# Designing a minibinder against acyl carrier protein

The target is acyl carrier protein from Cyanophyceae.

Target sequence: MTQIQTTSSFTTESIQAWFIAQIAEQTSIDPEDIDVNDRFDNFGLNSARAMLIASRAEKMLGFQLSPSWLWHYPTIAGLSQRLAEEAQQLEADLLQTLDHRNPSPSPQRNRNQINS

Starting binder sequence: PSRRERILAIVAKVQKKKKGVRFELIDEAKDVFVIQLEMEDGSGRMNYLAEPKMSDAQVESELEMRYDLLVRAVRKNN

Computed backbone of the complex, before any changes:
């Protein structure tokens, strides 16, 4: 077949795993007991620890979290899905540049002998 | 060796093979590892998240594919 497609490393599942690990580290909750559908404020994080986790998420993802996302997505599952959508959009833009046959901004050399 | 030690060894191995991009472990939590790829000239960067279930070979292959993606994307925008 033509090419092996790259898979995004930022999926809902991978971001959920990251949040679970962060919350487990900041609390004494076993990772197995962290329900991704619970609200963040059910885990006993104070404001400083919640802001630390948010700041770390921005560094992990490489983009800033919109304040409105934090207000609208109060669970691990919801926020992770929203963040995966943003991360996947950025990767899809990059893959579009790689996955196209030859949309080249400059003329092809020998490949198709067409006027530029 | 621990998974952390193996991930760091993979990063170092890929770093030696792939010029012009700096690879750095920038975060980790309970077998989740975040590796940043950054063009040495500052022209672009990309993060990669290694999930707990990925094998060492998968992580190495993904880092090399991410290198190619970053370099090509930067070249296209030049």
């Amino acid at each position: 077949m033509t090419q092996i497609q790259t898979t995004s490393s930022f999926t809902t599942e991978s971001i959920q795993a990251w949040f679970i690990a962060q919350i487990a580290e900041q609390t004494s909750i076993d990772p197995e007991d962290i329900d991704v559908n619970d609200r963040f404020d059910n885990f006993g994080l104070n404001s400083a620890r919640a802001m630390l986790i948010a700041s770390r998420a921005e560094k992990m993802l490489g983009f800033q979290l919109s304040p409105s996302w934090l207000w609208h997505y109060p669970t691990i599952a919801g926020l992770s899905q929203r963040l995966a959508e943003e991360a996947q959009q950025l990767e899809a833009d990059l893959l579009q540049t790689l996955d196209h046959r030859n949309p080249s901004p400059s003329p092809q050399r020998n490949r198709n002998q067409i006027n530029s | 060796p621990s998974r952390r030690e193996r991930i760091l060894a993979i990063v170092a191995k890929v770093q030696k093979k792939k010029k012009g991009v700096r690879f750095e472990l920038i975060d980790e939590a309970k077998d989740v590892f975040v590796i940043q790829l950054e063009m040495e000239d500052g022209s672009g960067r990309m993060n990669y998240l290694a999930e707990p279930k990925m094998s060492d070979a998968q992580v190495e292959s993904e880092l090399e594919m991410r290198y190619d993606l970053l370099v090509r994307a930067v070249r296209k925008n030049n």

All structures and binding changes here are predictions from a computational model, not measurements.

## The binder's loop at position 30 and its flanking strands

Step 1 is Lys30Ile, which is predicted to be detrimental to binding relative to the parent sequence, meaning the best design so far. This binder loop trades a flexible, positive side chain for a branched hydrophobic one. Neither version settles reliably on the target, so contacts cannot explain the difference. Lys30 stays.

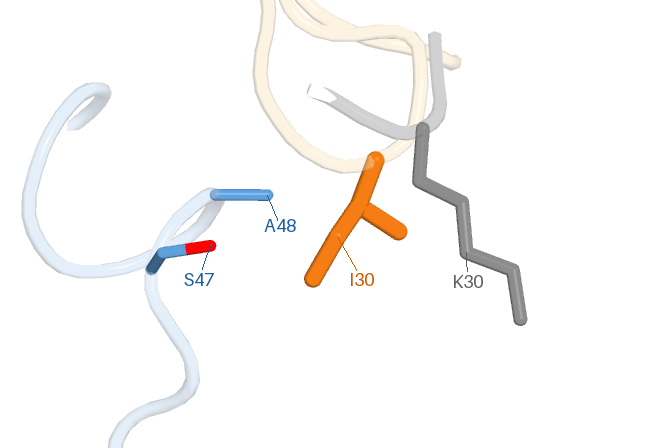
Lys30Ile near target Ser47 and Ala48, with the old binder laid onto the new pose, the old side chain in gray, the new one in orange and target residues in blue. These views use one predicted model apiece and draw its polar contacts as dashes; the text goes by what most predictions agree on, which may be fewer bonds.

Step 2 is Asp27Ser/Val34Thr, and the model says it weakens the interface. The pair removes a charge from the binder's first strand and adds a hydroxyl to its second. The binding position remains uncertain, and the two effects cannot be separated. Neither substitution is kept.

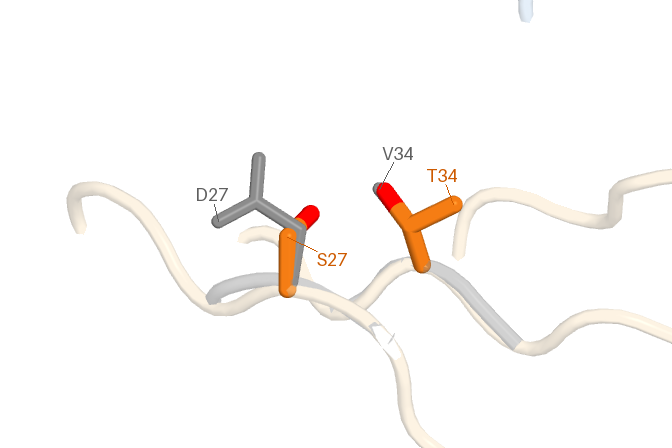
Asp27Ser/Val34Thr, with the old binder laid onto the new pose and no target residue near enough to draw.

## Binder positions 51 to 62

After Met54Tyr in step 3, the predicted interface is far more stable. The binder now takes up a defined position on the target, yet Tyr54, in a loop, makes no consistent contact with it. The benefit may be indirect, perhaps through the shape of the loop. Tyr54 enters the parent sequence.

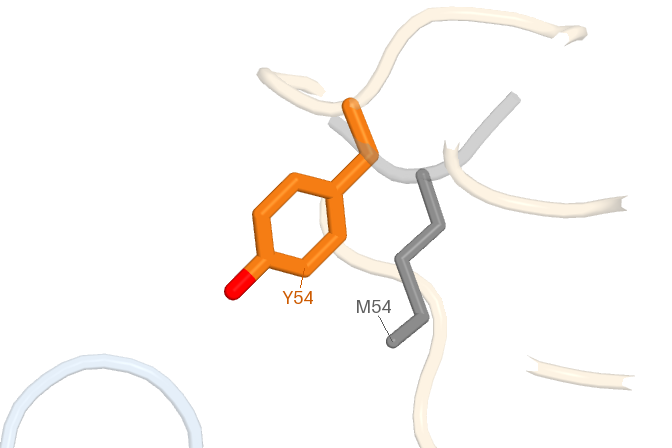
Met54Tyr, with no target residue near enough to draw.

Step 4, Glu51Tyr, is expected to be strongly detrimental to binding relative to the parent sequence. In the same loop, binder Glu51 rests against target Ser14 and Ala17, close to the like charge of target Glu13. Tyrosine removes that repulsion, but the model can no longer place the binder reliably. The ring may be too bulky for this stretch of target helix. Glu51 stays.

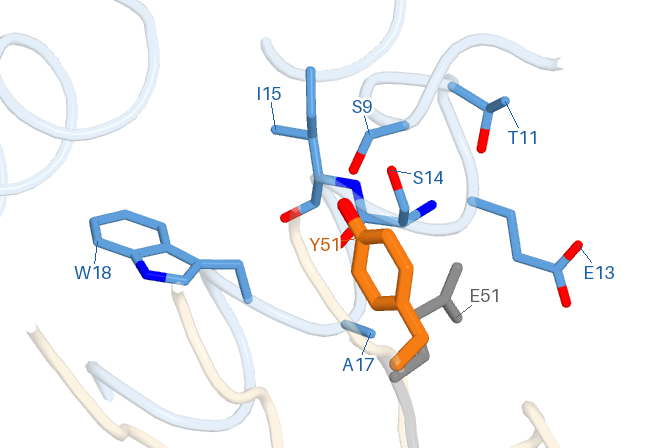
Glu51Tyr laid onto the earlier pose, near target Glu13, Ser14, Ala17 and Trp18.

Step 5 is Glu62Asn, which the model says greatly weakens the interface. Neither side chain at this position in the binder's second helix has a lasting target contact. The binder shifts and its Met65 comes against target Thr7, but that does not explain the loss. The substitution is dropped.

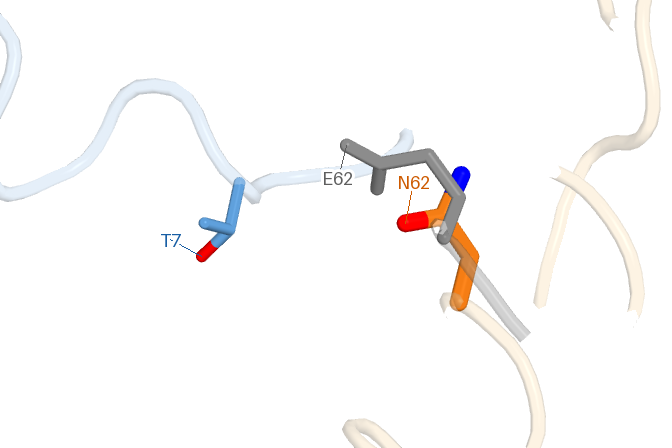
Glu62Asn, shown with target Thr7.

## The binder's first strand and nearby loops

After Lys30Phe in step 6, the modelled interface is plausibly more stable. Binder Lys30 lies against target Ala21, Ala24 and Pro31, and phenylalanine keeps those contacts while also reaching target Glu25. A flat hydrophobic ring probably suits this alanine and proline surface better than a charged chain does. The isoleucine of step 1 is hydrophobic too, but it has a different shape and sits in a binder with no settled position. Phe30 is carried forward.

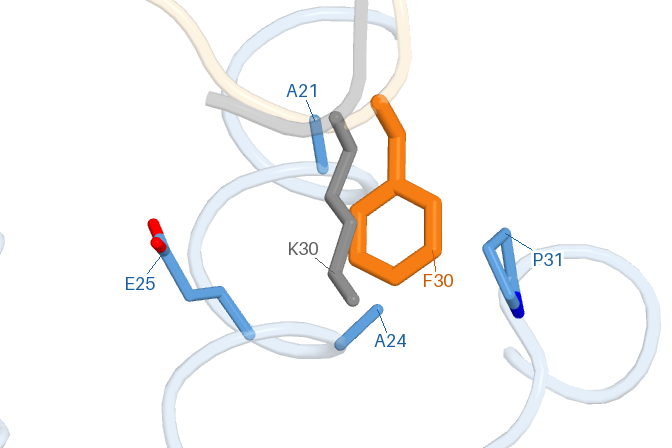
Lys30Phe with target Ala21, Ala24, Glu25 and Pro31.

Step 7, Ile26Met, is predicted to harm binding compared with the parent sequence. Both side chains touch target Lys59 from the binder's first strand, although the binder moves. Beta-branched residues such as isoleucine favor strands, so the more flexible methionine may support this segment less well. Ile26 stays.

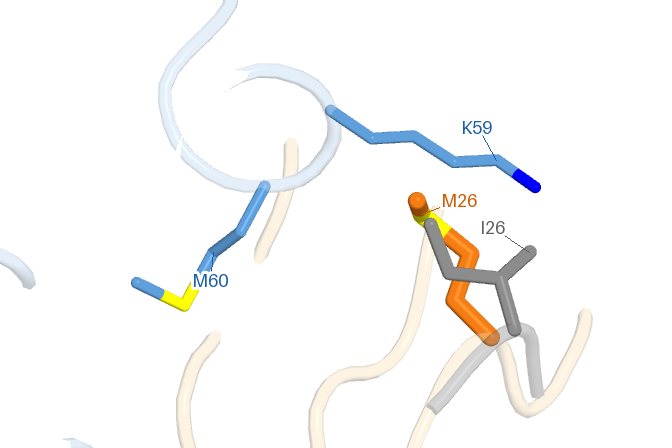
Ile26Met with target Lys59 and Met60.

Step 8 is Phe30Asp/Lys76Phe, and the model says it sharply weakens the interface. In the parent sequence, Phe30 covers the target's alanine and proline patch, while Lys76, in the second helix, only grazes target Thr97, His100, Ile114 and Asn115. The variant has no dependable placement. A carboxylate on a nonpolar patch beside target Glu25 is a plausible cause, though Lys76Phe may contribute. Both are discarded.

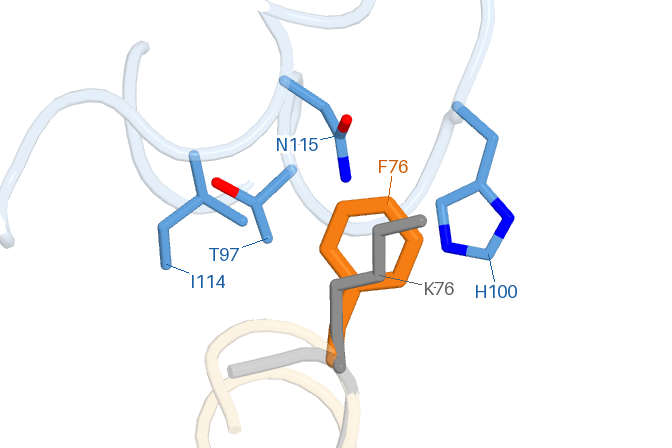
Lys76Phe laid onto the earlier pose, with target Thr97, His100, Ile114 and Asn115.

After Asp27Val in step 9, the interface is expected to be much less stable. Binder Asp27 forms hydrogen bonds with target Trp18 and Gln22. The valine side chain can make neither, and the binder loses its defined position. Polar pairing seems to matter more here than valine's preference for strands. Asp27 stays.

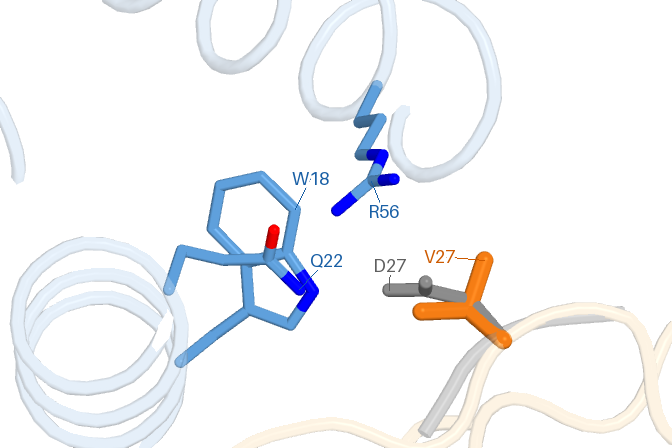
Asp27Val laid onto the earlier pose, with target Trp18, Gln22 and Arg56.

Step 10, Phe30Leu/Glu51Lys, is predicted to be highly detrimental to binding relative to the parent sequence. It replaces the ring on the target's Ala21 patch with a smaller hydrophobic group and reverses the binder's charge beside target Glu13 and Ser14. Lysine could in principle pair with Glu13, yet no clear binding arrangement emerges. This step alone cannot assign the loss to either substitution, and neither is kept.

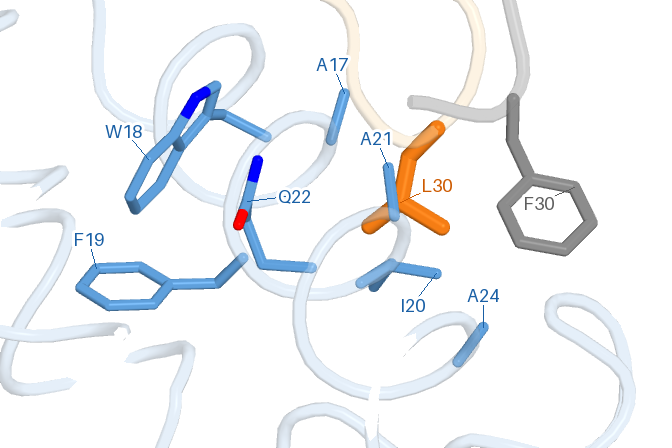
Phe30Leu laid onto the earlier pose, near target residues including Ala17, Trp18, Ala21 and Ala24.

Step 11 is Ala29Val, which the model says severely weakens the interface. Binder Ala29, at the end of the first strand, sits against target Ala21 and Glu25. With valine, the placement becomes uncertain. The strand probably lies too close to the target helix to accept a branched side chain. Ala29 stays.

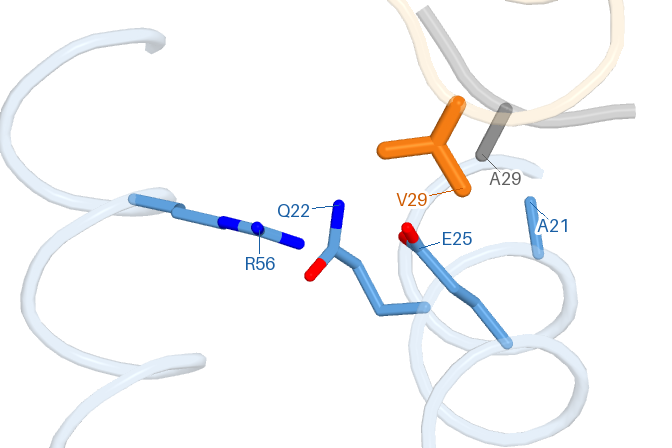
Ala29Val with target Ala21, Gln22, Glu25 and Arg56.

## The binder's third strand and the following loop

After Asp27Leu/Leu49Met in step 12, the computed interface is far less stable. Binder Leu27 lies against target Trp18, Arg56, Lys59 and Met60, but gives up the hydrogen bonds to Trp18 and Gln22. In the third strand, Met49 keeps the backbone hydrogen bond to target Ser9 and the packing with Phe10, Ser14 and Met60, while losing Trp18.

Elsewhere, binder Phe30 parts from target Glu25, and binder Lys53 loses its salt bridge with target Glu13. The new packing apparently cannot repay these losses, which agrees with step 9, although neither substitution is isolated here. Both are dropped.

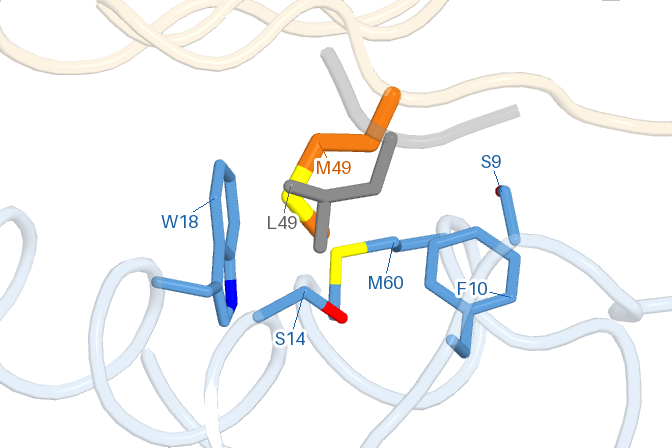
Leu49Met with target Ser9, Phe10, Ser14, Trp18 and Met60.

Step 13, Glu51Ile/Glu62Gln, is expected to be strongly beneficial for binding relative to the parent sequence. Where binder Glu51 touches target Ser14 and sits near the negative Glu13, Ile51 fits against Glu13, Ser14 and Ala17. Binder Glu62 only brushes target Thr7, and Gln62 has no persistent contact. As the binder shifts, its Lys53 gains packing with target Glu13 and its Asp27 loses the hydrogen bond to target Trp18.

Isoleucine may relieve the repulsion while fitting better than tyrosine or lysine. Gln62 could share the credit, however, since step 5 shows that this position can matter without a steady contact. Both substitutions join the parent sequence.

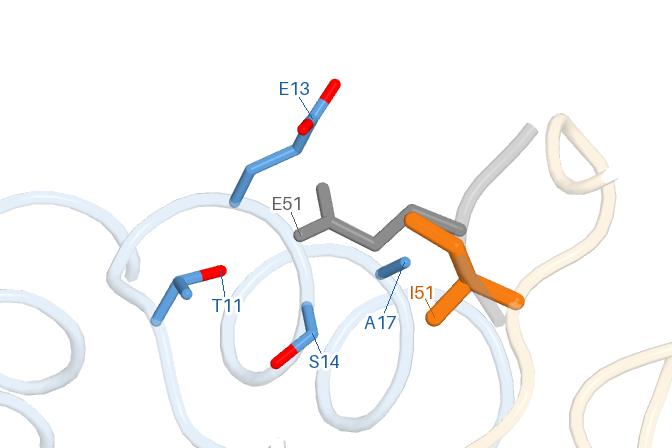
Glu51Ile with target Thr11, Glu13, Ser14 and Ala17.

Step 14 is Asn47Asp/Leu49Tyr, and the model says it greatly weakens the interface. Binder Asn47 hydrogen bonds to the backbone of target Lys59 and Met60, while binder Leu49 nestles among target Phe10, Ser14, Trp18 and Met60. The variant cannot be placed with confidence. Aspartate lacks asparagine's hydrogen bond donor, and tyrosine may overfill the space that leucine occupies, so either could be responsible. Asn47 and Leu49 stay.

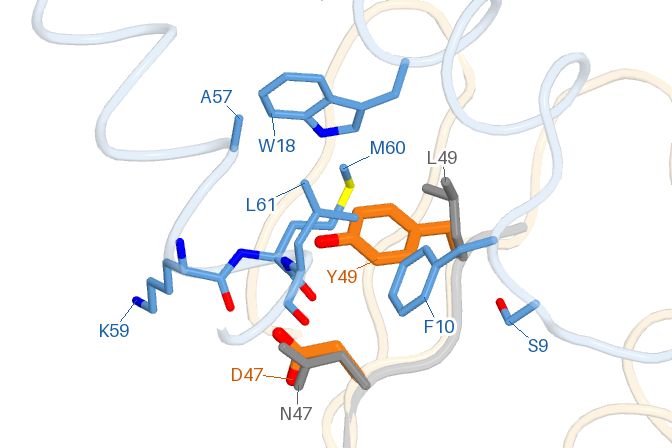
Asn47Asp/Leu49Tyr laid onto the earlier pose, near target Ser9, Phe10, Trp18, Lys59 and Met60.

## The binder's loops at positions 30 and 43

After Phe30Leu in step 15, the predicted interface is about as stable as before. Leucine keeps the contacts with target Ala21, Glu25 and Pro31, loses Ala24 and adds a backbone hydrogen bond to Glu25. Binder Arg66 also gains packing and a hydrogen bond to the backbone at target Ser116, and binder Ala73 meets target Ile114.

This tolerance points to Glu51Lys as the likelier cause of the loss in step 10, although the parent sequence has changed since then. With no clear gain from leucine, Phe30 stays.

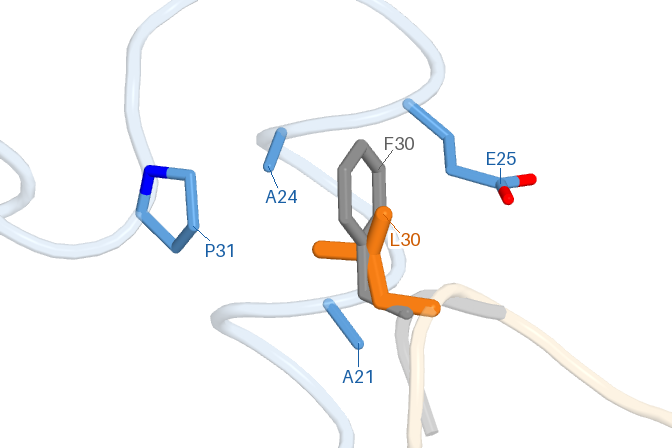
Phe30Leu with target Ala21, Ala24, Glu25 and Pro31.

Step 16, Ser43Lys, is predicted to be roughly neutral for binding relative to the parent sequence. Neither residue at this binder loop position stays in contact with the target, so the added length and charge probably have little to act on. Ser43 stays.

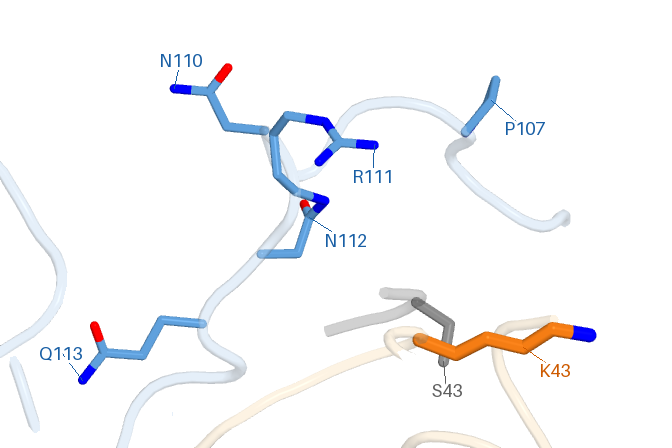
Ser43Lys with target Pro107, Asn110, Arg111, Asn112 and Gln113.

## The whole interface

The best design carries Lys30Phe/Glu51Ile/Met54Tyr/Glu62Gln. It is predicted to bind far better than the starting design, and the model is confident in its interface.

Final binder sequence: PSRRERILAIVAKVQKKKKGVRFELIDEAFDVFVIQLEMEDGSGRMNYLAIPKYSDAQVESQLEMRYDLLVRAVRKNN

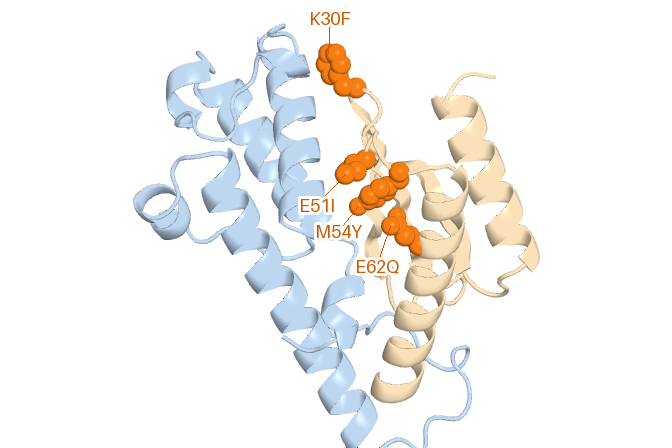
The final complex, with the target in pale blue, the binder in pale orange and the side chains of Lys30Phe/Glu51Ile/Met54Tyr/Glu62Gln as orange spheres.

The predictions favor close, mostly nonpolar packing along the target helix that bears Glu13 to Glu25. On the binder, that means a small alanine at 29, phenylalanine or leucine at 30, and isoleucine at 51, the last tested only together with Gln62. Binder Leu49 sits among target Phe10, Trp18 and Met60, with binder Val32 against the same helix and Val34 against Met60. Tyr54 is favored despite having no steady contact.

Polar contacts complete this face: binder Asp27 pairs with target Gln22, Asn47 with the backbone of target Lys59 and Met60, and Lys53 with target Glu13. From the binder's second helix, Arg66 forms a salt bridge with target Glu91, while Leu69, Ala73 and Lys76 meet target Leu95, Leu94 and Leu98 respectively. No step tests these helix contacts on their own.

The predictions disfavor hydrophobic replacements for binder Asp27, extra bulk at 29, methionine at 26, tyrosine at 51 and asparagine at 62. On the weaker evidence of paired substitutions, they also argue against aspartate at 30 or 47, lysine at 51, and methionine or tyrosine at 49.